The binder studied here covers a mixed surface on its target, a DUF1905 domain-containing protein from the Terrabacteria group. One part is helical and studded with charged side chains, many of them basic. The other is a sheet whose strands offer polar groups beside a few hydrophobic side chains. Every effect on binding described below comes from a structure prediction model, not from a laboratory measurement.

The target, which may be one domain of a longer protein, has the sequence: MPSFTTELLQRGNNVGIVIPDAVLIELGGKRVPVIVTINGEYSYRNTTAVMGGLNLVGLSAAHRAASGFAGGDIVEVTIYRDDAPREVKVPEALSRLLAEDPGATAAWEKLPYSQRKEHARSIEEAKSEDTRARRVHKTLVLLRADS

The binder is an 82-residue minibinder built from four helices, and the first template reads: SEEVFVVRDEDDIIEALMEMIRLLEEGKEEEARELFNSVYESLSPEMRRLLLRRLKEEAEEDDDFGWFLQKLIEAVEAREAQ

The predicted pose of the binder on its target:
Amino acid sequence: MPSFTTELLQRGNNVGIVIPDAVLIELGGKRVPVIVTINGEYSYRNTTAVMGGLNLVGLSAAHRAASGFAGGDIVEVTIYRDDAPREVKVPEALSRLLAEDPGATAAWEKLPYSQRKEHARSIEEAKSEDTRARRVHKTLVLLRADS
Amino acid sequence: SEEVFVVRDEDDIIEALMEMIRLLEEGKEEEARELFNSVYESLSPEMRRLLLRRLKEEAEEDDDFGWFLQKLIEAVEAREAQ
């Protein structure tokens, strides 16, 4: 498995890993779902991106807290293609309605991970039940139009 | 082009963010940037602060598009500092 040594790049509140061109060639694309392992100690899933001419993969605040790694750390990174689908915890309010609607469930499963994540997060973040119900309804309308 | 988003509250900000994410999923980074700029320029100062707060929260996840979002934040904060 290819590995490389790098400094974790910090930009504002974000930390990322710049992917060398040779590793990117082995991954076979510029937006590739990957498993990232740091120092052989901490592994996580993410998707690579191209940003301002840099090929990057992020290391979120949650992953930094769990691993103890920080921007500026010199680390050894192993990275390879992850073909397994990433899961999103479906909010209960949406899950109950999906259970009753096979077409919407199928459409939900076809949504890209990042879209599933944003819908789920917006529903979980709702501060009132009226707002949560409205966001669930908007999600269902979109899913039913797409079935 | 026709107005896509009228931003009145946090729900409208969330909808704009979801459309940006949809464009990014389709590999349309320049269109996502254009949408952000159009929305941002149309907002009152109070709504701009809400949008930036939301973007910073999303970028902290450091998910698929966190670096794109962080670049947008940096660009507008540089303009506001002038």

On the target, the helical part includes Lys117, Glu118, Arg121, Arg134 and Arg135, and the strands include Asn14, Val15, Met51 and Leu56. Arg31 and Arg86 lie in loops. The model does not place the first template on this surface with confidence, so its contacts cannot be read.

The first mutant carries Glu58Asn, in helix 3 of the binder. The substitution is predicted to leave the complex with the target essentially unchanged, and the template stays as it is. It exchanges a negative charge for a neutral amide, but neither version is placed confidently, so no contact can explain the result.

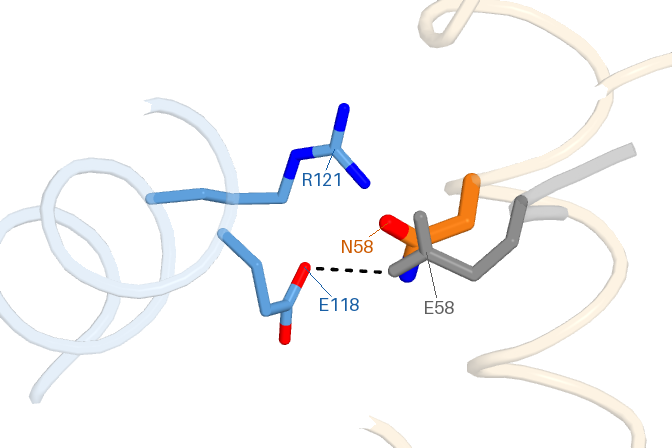
Close-up of Glu58Asn, with the old side chain in gray, the new one in orange and target residues Glu118 and Arg121 in blue. Each close-up shows one of several predicted models, with close polar atoms joined by dashes; some don't hold up in repeat predictions, and the text doesn't count them.

The next mutant carries Glu25Asp, near the end of helix 1. It is expected to improve binding, and Asp25 enters the template. The complex now has a confident pose, in which Asp25 forms a salt bridge with target Arg31, hydrogen-bonds to Ser114 and Gln115, and packs against Pro112. The substitution keeps the negative charge on a shorter side chain, which may suit this crowded spot better, although the old contacts are unknown.

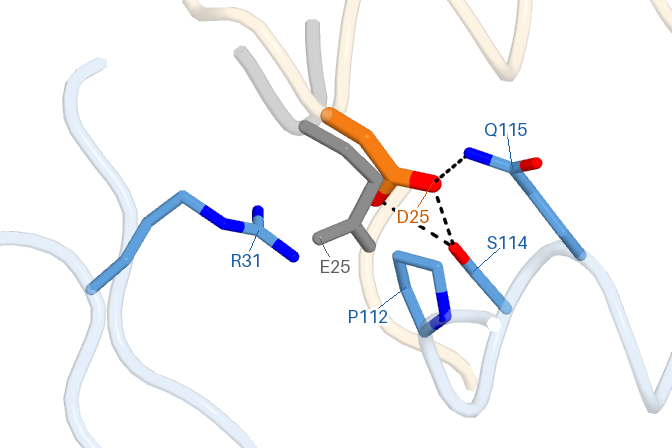
Close-up of Glu25Asp beside target residues Arg31, Pro112, Ser114 and Gln115.

Arg22Lys, in helix 1, and Phe65His, in the loop before helix 4, are tried together. The model suggests that the pair leaves affinity for the target about where it was, and neither is kept. Lys22 rests more fully on target Gln115 than Arg22 does. Phe65 packs against Arg31 and Ser114, whereas His65 hydrogen-bonds to Arg31. Binder Met18 gains contact with Gln115, while Asp64 loses its salt bridge with Arg31. Gains and losses plausibly cancel.

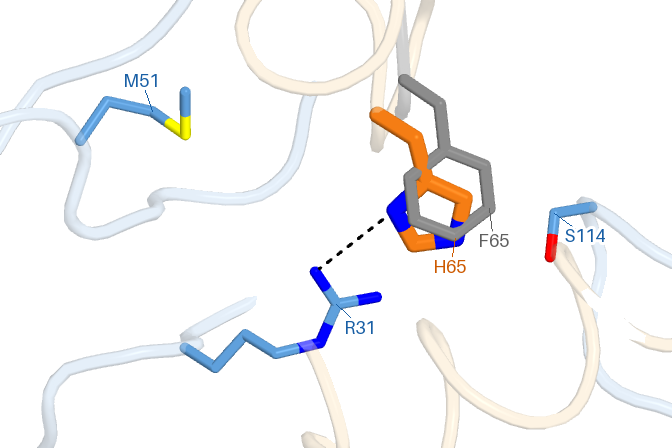
Close-up of Phe65His, with target residues Arg31, Met51 and Ser114.

Another double mutant combines Asp62Thr, in the same loop, with Gly66Asn, at the start of helix 4. The pair is predicted to destabilize the complex with the target, and the template is retained. Residue 62 only grazes target Lys117 before and after. Asn66 reaches a little further than Gly66, brushing Asn46, Gly58 and Ser60 as well as Asn14. These weak touches do not offset the loss of the salt bridge between binder Asp64 and Arg31, but the contacts cannot say which substitution is responsible.

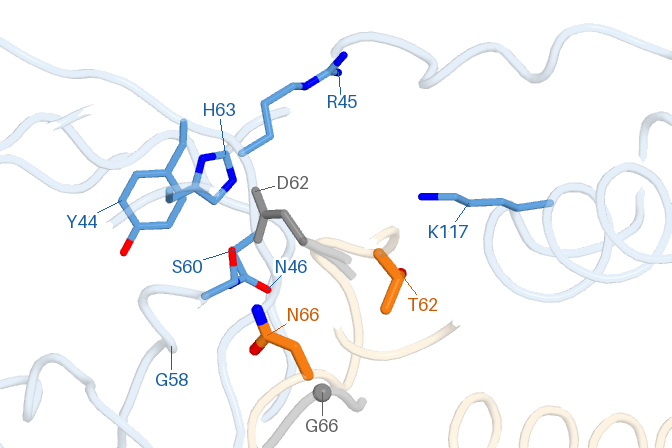
Close-up of Asp62Thr and Gly66Asn, near target residues Asn46, Gly58, Ser60 and Lys117.

Asp64Tyr changes the loop residue just mentioned. It is expected to weaken binding, and Asp64 stays. In the template, Asp64 forms salt bridges with target Arg31 and Arg86 and a hydrogen bond to Thr47. With Tyr64 the confident pose is lost. The likely reason is charge: tyrosine is bulkier and cannot replace an acid between two arginines.

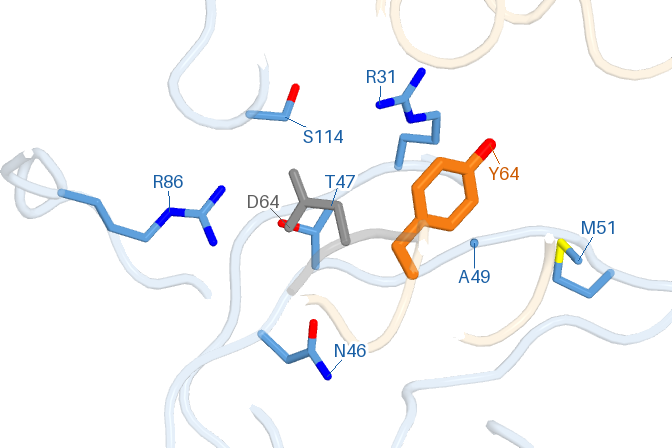
Close-up of Asp64Tyr, with target residues Arg31, Thr47 and Arg86 among those drawn.

The following mutant joins Asp11Met, early in helix 1, to Glu29His, at the start of helix 2. The model suggests that this pair leaves affinity for the target far lower than before, and both are dropped. Asp11 makes salt bridges with target Arg134 and Arg135, while Glu29 only skims Val50, Met51 and Gly52. No confident pose remains. Methionine cannot form those salt bridges, which may account for much of the loss, but the effect of His29 is not isolated.

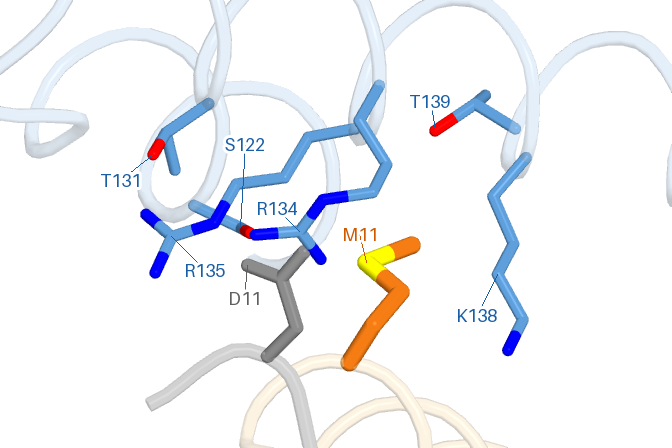
Close-up of Asp11Met, facing target residues Arg134 and Arg135.

Ile14Val, in helix 1, is then paired with Asp64Thr, in the loop. Together they are predicted to destabilize the complex with the target severely, and the template does not change. Ile14 packs against target Ser122 and Arg135, and Asp64 holds the same salt bridges and hydrogen bond as before. The mutant has no confident pose. Thr64, like Tyr64, lacks the acid's charge, which probably contributes. Whether the slightly smaller Val14 also matters remains open.

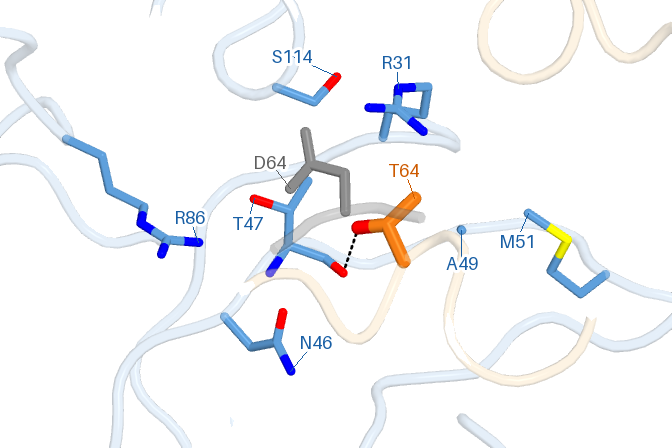
Close-up of Asp64Thr, with target residues Arg31, Thr47 and Arg86 among those drawn.

Ile21Leu, in helix 1, comes with Lys71Glu, in helix 4. The pair is expected to improve binding, and both substitutions are carried forward. Leu21 keeps its packing on target Glu118 but gives up Ser114 and Gln115. Residue 71 merely grazes the target, at Gly52 as lysine and at Asn14 as glutamate. Elsewhere, binder Met18 packs on Gln115 and bonds to it through its backbone, and Glu74 hydrogen-bonds to Asn13. Asp25 loses its bond to Gln115, and Asp64 its salt bridge with Arg31. The new contacts may outweigh the lost ones, but credit cannot be divided between the two substitutions.

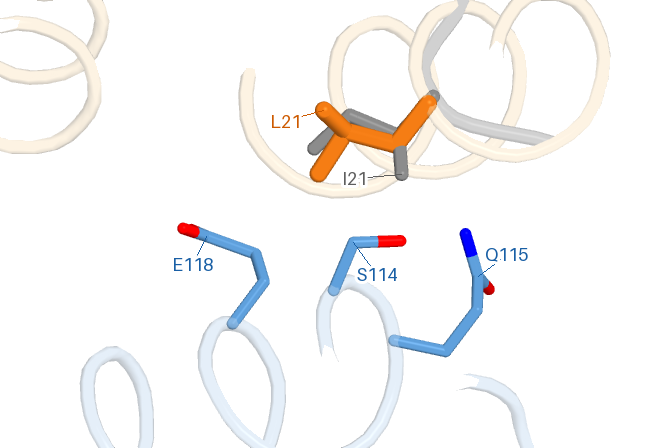
Close-up of Ile21Leu, with target residues Ser114, Gln115 and Glu118.

Leu24Phe, in helix 1, is combined with Gln70Val, in helix 4. The model suggests that they leave affinity for the target about where it was, so the template is kept. Leu24 has no lasting target contact, whereas Phe24 packs on Arg31 and bonds to it through its backbone. Val70 keeps the packing on target Asn14 but loses Asn13. The whole pose shifts: the backbone bond from Met18 to Gln115 disappears, while binder Glu61 gains a salt bridge with Lys117. One set of contacts seems to replace another of similar worth.

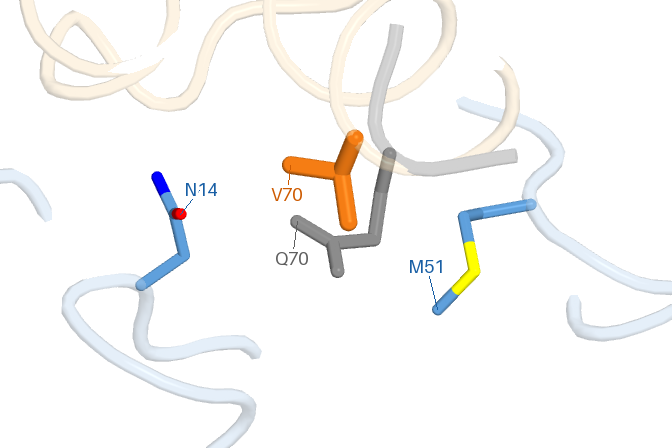
Close-up of Gln70Val near target residues Asn14 and Met51, with the old binder laid onto the new pose.

Leu50Ile, in helix 3, is a single substitution. It is predicted to leave the complex with the target practically unchanged, and Leu50 remains. Neither side chain has a steady contact with the target. Exchanging two hydrophobic residues of equal size away from the interface plausibly has little to act on.

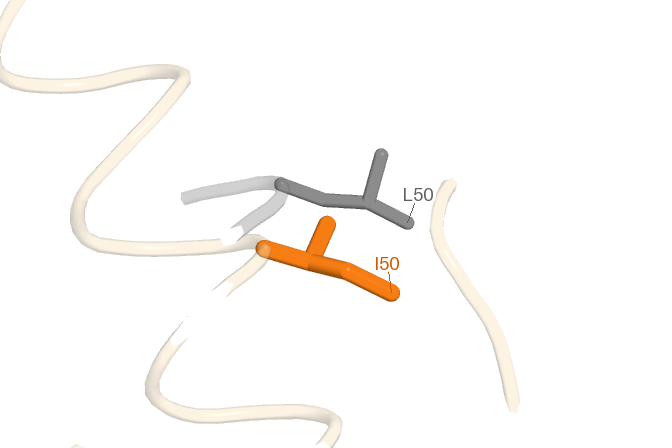
Close-up of Leu50Ile, with no target residue close enough to be drawn.

Leu21Val and Asp25Pro both alter helix 1. The pair is expected to weaken binding drastically, and the template keeps Leu21 and Asp25. Before the change, Leu21 packs on target Glu118, while Asp25 packs on Pro112 and hydrogen-bonds to Ser114. Afterwards no confident pose survives. Proline lacks the charge of aspartate and fits poorly within a helix, so it is a likely contributor, though the smaller Val21 cannot be excluded.

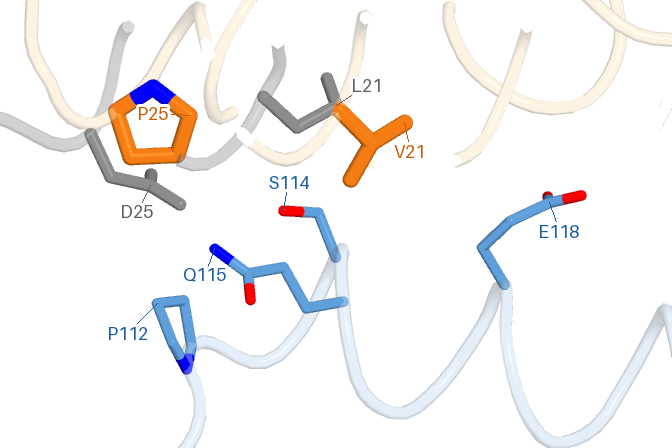
Close-up of Leu21Val and Asp25Pro, with target residues Pro112, Ser114, Gln115 and Glu118.

Met18Leu sits in the middle of helix 1. The model suggests that it leaves affinity for the target higher than before, and Leu18 joins the template. Its listed contacts match those of Met18: packing on target Gln115, Glu118 and His119, and a backbone hydrogen bond to Gln115. Binder Asp63 even loses contacts with target Asn46 and His63. The contacts therefore do not explain the gain.

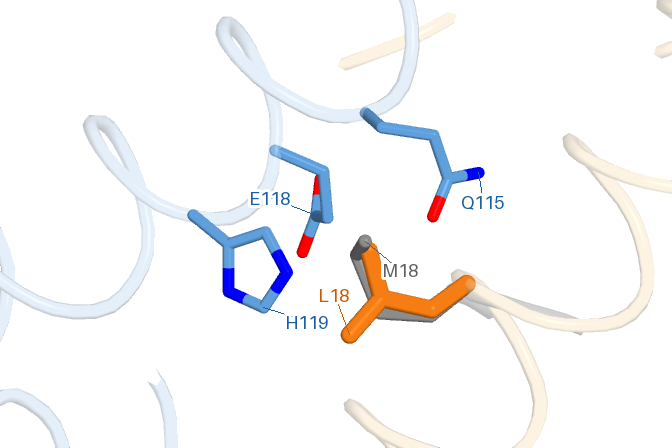
Close-up of Met18Leu, with target residues Gln115, Glu118 and His119.

Glu60Ile, in helix 3, is tested with Trp67Ser, in helix 4. The pair is predicted to destabilize the complex with the target, and neither substitution is kept. Glu60 only brushes target Ser60 and Ala62, and Ile60 has no steady contact. Trp67, by contrast, packs on Arg11, Asn14, Val15, Met51 and Leu56 and bonds to Asn14 through its backbone. Ser67 barely reaches Met51 and Gly58. Losing a large aromatic surface is the likelier cause, although the two changes are not separated.

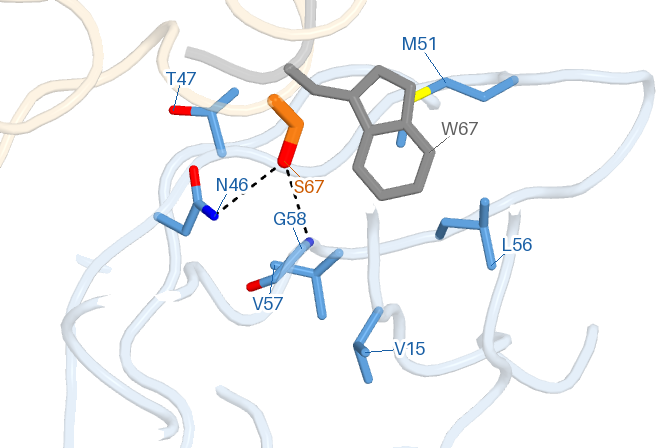
Close-up of Trp67Ser, with target residues Val15, Met51, Leu56 and Gly58 among those drawn.

Leu17Phe, in helix 1, and Glu29Gln, at the start of helix 2, are introduced together. They are expected to improve binding, and both enter the template. Phe17 packs on target Glu118, as Leu17 does. Glu29 has a salt bridge with Arg31, while Gln29 hydrogen-bonds to the backbone of Val50. Binder Asp25 takes up a salt bridge with Arg31, and Phe68 now packs on Met51. The neutral amide may free Arg31 for Asp25, but the share owed to Phe17 is unknown.

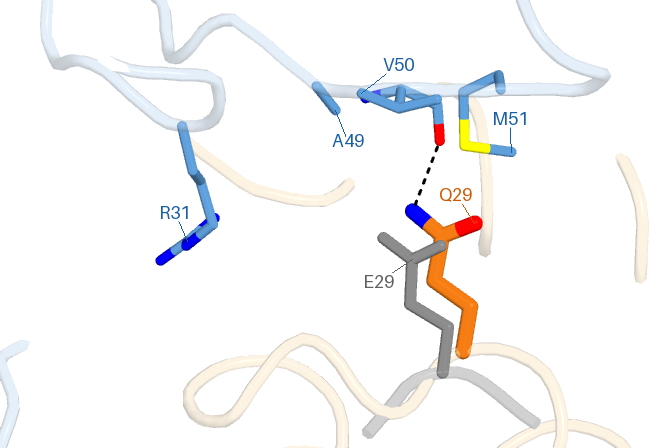
Close-up of Glu29Gln, with target residues Arg31, Val50 and Met51 among those drawn.

Asp63Gln, in the loop, is paired with Gln70Asn, in helix 4. The model suggests that the pair leaves affinity for the target about where it was, and the template stands. Asp63 forms a salt bridge with target Arg86; Gln63 instead makes a backbone-to-backbone hydrogen bond with Thr47. Asn70 keeps the packing on Asn14 and adds a hydrogen bond to it. The new polar contacts may make up for the lost charge pair.

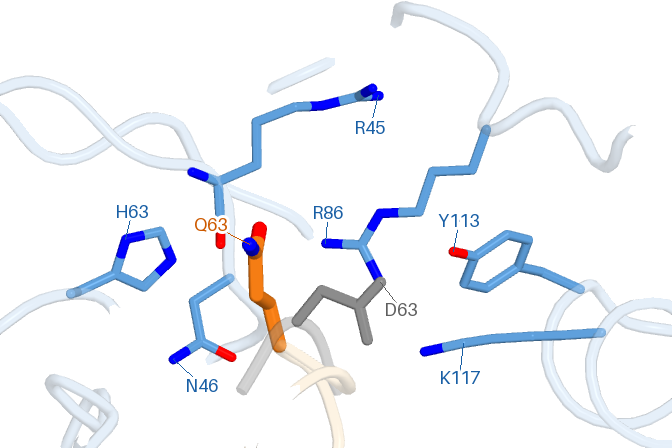
Close-up of Asp63Gln, with target residues Asn46 and Arg86 among those drawn.

Glu58Phe, in helix 3, is combined with Phe65His, in the loop. The pair is predicted to leave the complex with the target much as it was, and neither is adopted. Glu58 bridges to target Lys117 and Arg121 but lies close to the like charge of Glu118. Phe58 packs on Ser114 and Lys117 instead. His65 again exchanges packing on Arg31 for a hydrogen bond. Packing plausibly compensates for the lost charge pairs.

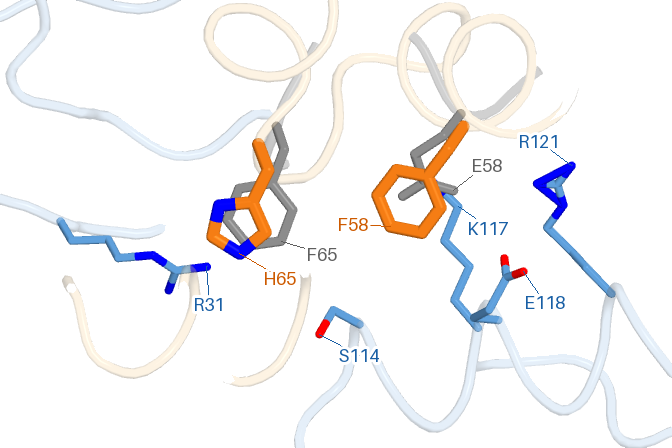
Close-up of Glu58Phe and Phe65His, with target residues Arg31, Lys117, Glu118 and Arg121 among those drawn.

Asp63Gln is next examined alone. It is expected to leave binding nearly as is, and Asp63 is retained. The salt bridge with target Arg86 gives way to backbone hydrogen bonds with Thr47 and Arg86. Contact with this part of the target persists without the acid, which may be why little changes.

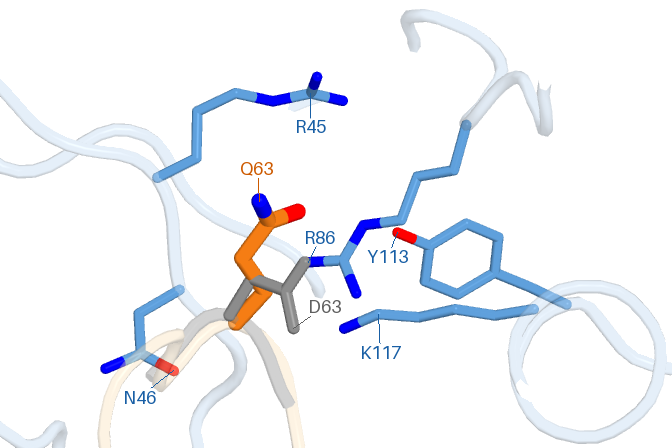
Close-up of Asp63Gln on its own, with target residues Asn46 and Arg86 among those drawn.

The last mutant unites Glu58Phe, in helix 3, with Gln70Asn, in helix 4. The model suggests that affinity for the target stays about where it was, and the template is not replaced. Phe58 again trades salt bridges with Lys117 and Arg121 for packing on Ser114 and Lys117. Asn70 hydrogen-bonds to target Asn14, where Gln70 packs. As before, one kind of contact appears to stand in for another.

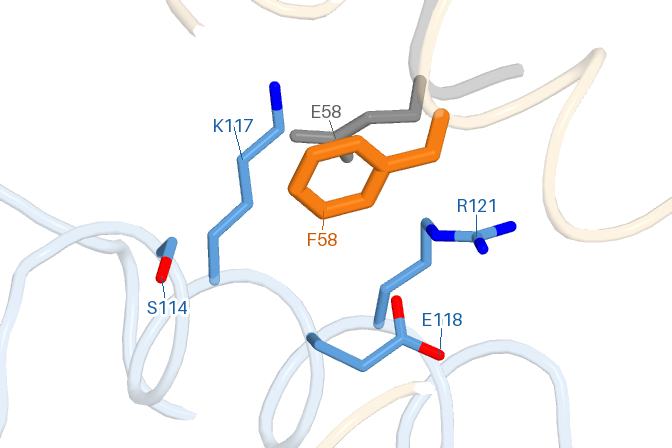
Close-up of Glu58Phe, with target residues Ser114, Lys117, Glu118 and Arg121.

The best design by prediction is thus the template carrying Leu17Phe, Met18Leu, Ile21Leu, Glu25Asp, Glu29Gln and Lys71Glu, which is modelled as far better than the first template: SEEVFVVRDEDDIIEAFLEMLRLLDEGKQEEARELFNSVYESLSPEMRRLLLRRLKEEAEEDDDFGWFLQELIEAVEAREAQ

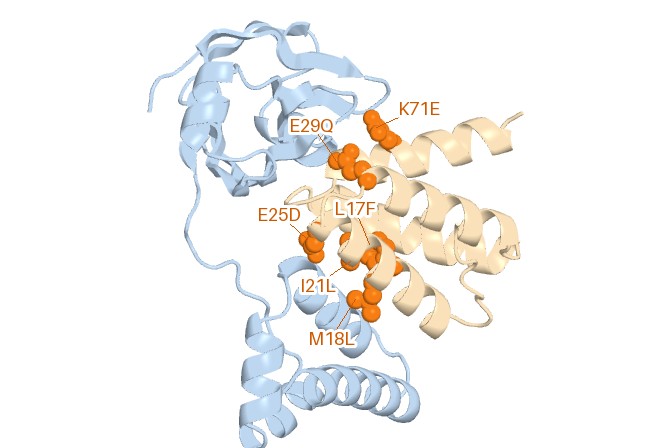
The whole final complex, with the target in pale blue, the binder in pale orange and the side chains that differ from the start as orange spheres.

Taken together, the predictions favor a binder that meets the target's basic groups with acids and its strands with an aromatic side chain. Along helix 1, Asp11 faces Arg134 and Arg135, and Asp25 faces Arg31. Between them, hydrophobic residues at 14, 17, 18 and 21 pack along the target's helical part, with leucine favored over methionine at 18. In the loop, position 64 calls for an acid: tyrosine alone is unfavorable, and threonine fails in company with Ile14Val. In helix 4, a large aromatic residue at 67 covers Val15, Met51 and Leu56. At 29, glutamine reaches the backbone of Val50, though its benefit is seen only alongside Phe17.

Not every contact matters equally. Positions 58, 63, 65 and 70 accept the replacements tried with little predicted change, even where a salt bridge disappears. The changes to avoid are the loss of the acid at 64 and, with less certainty because other substitutions came with them, proline at 25, methionine at 11 and serine at 67.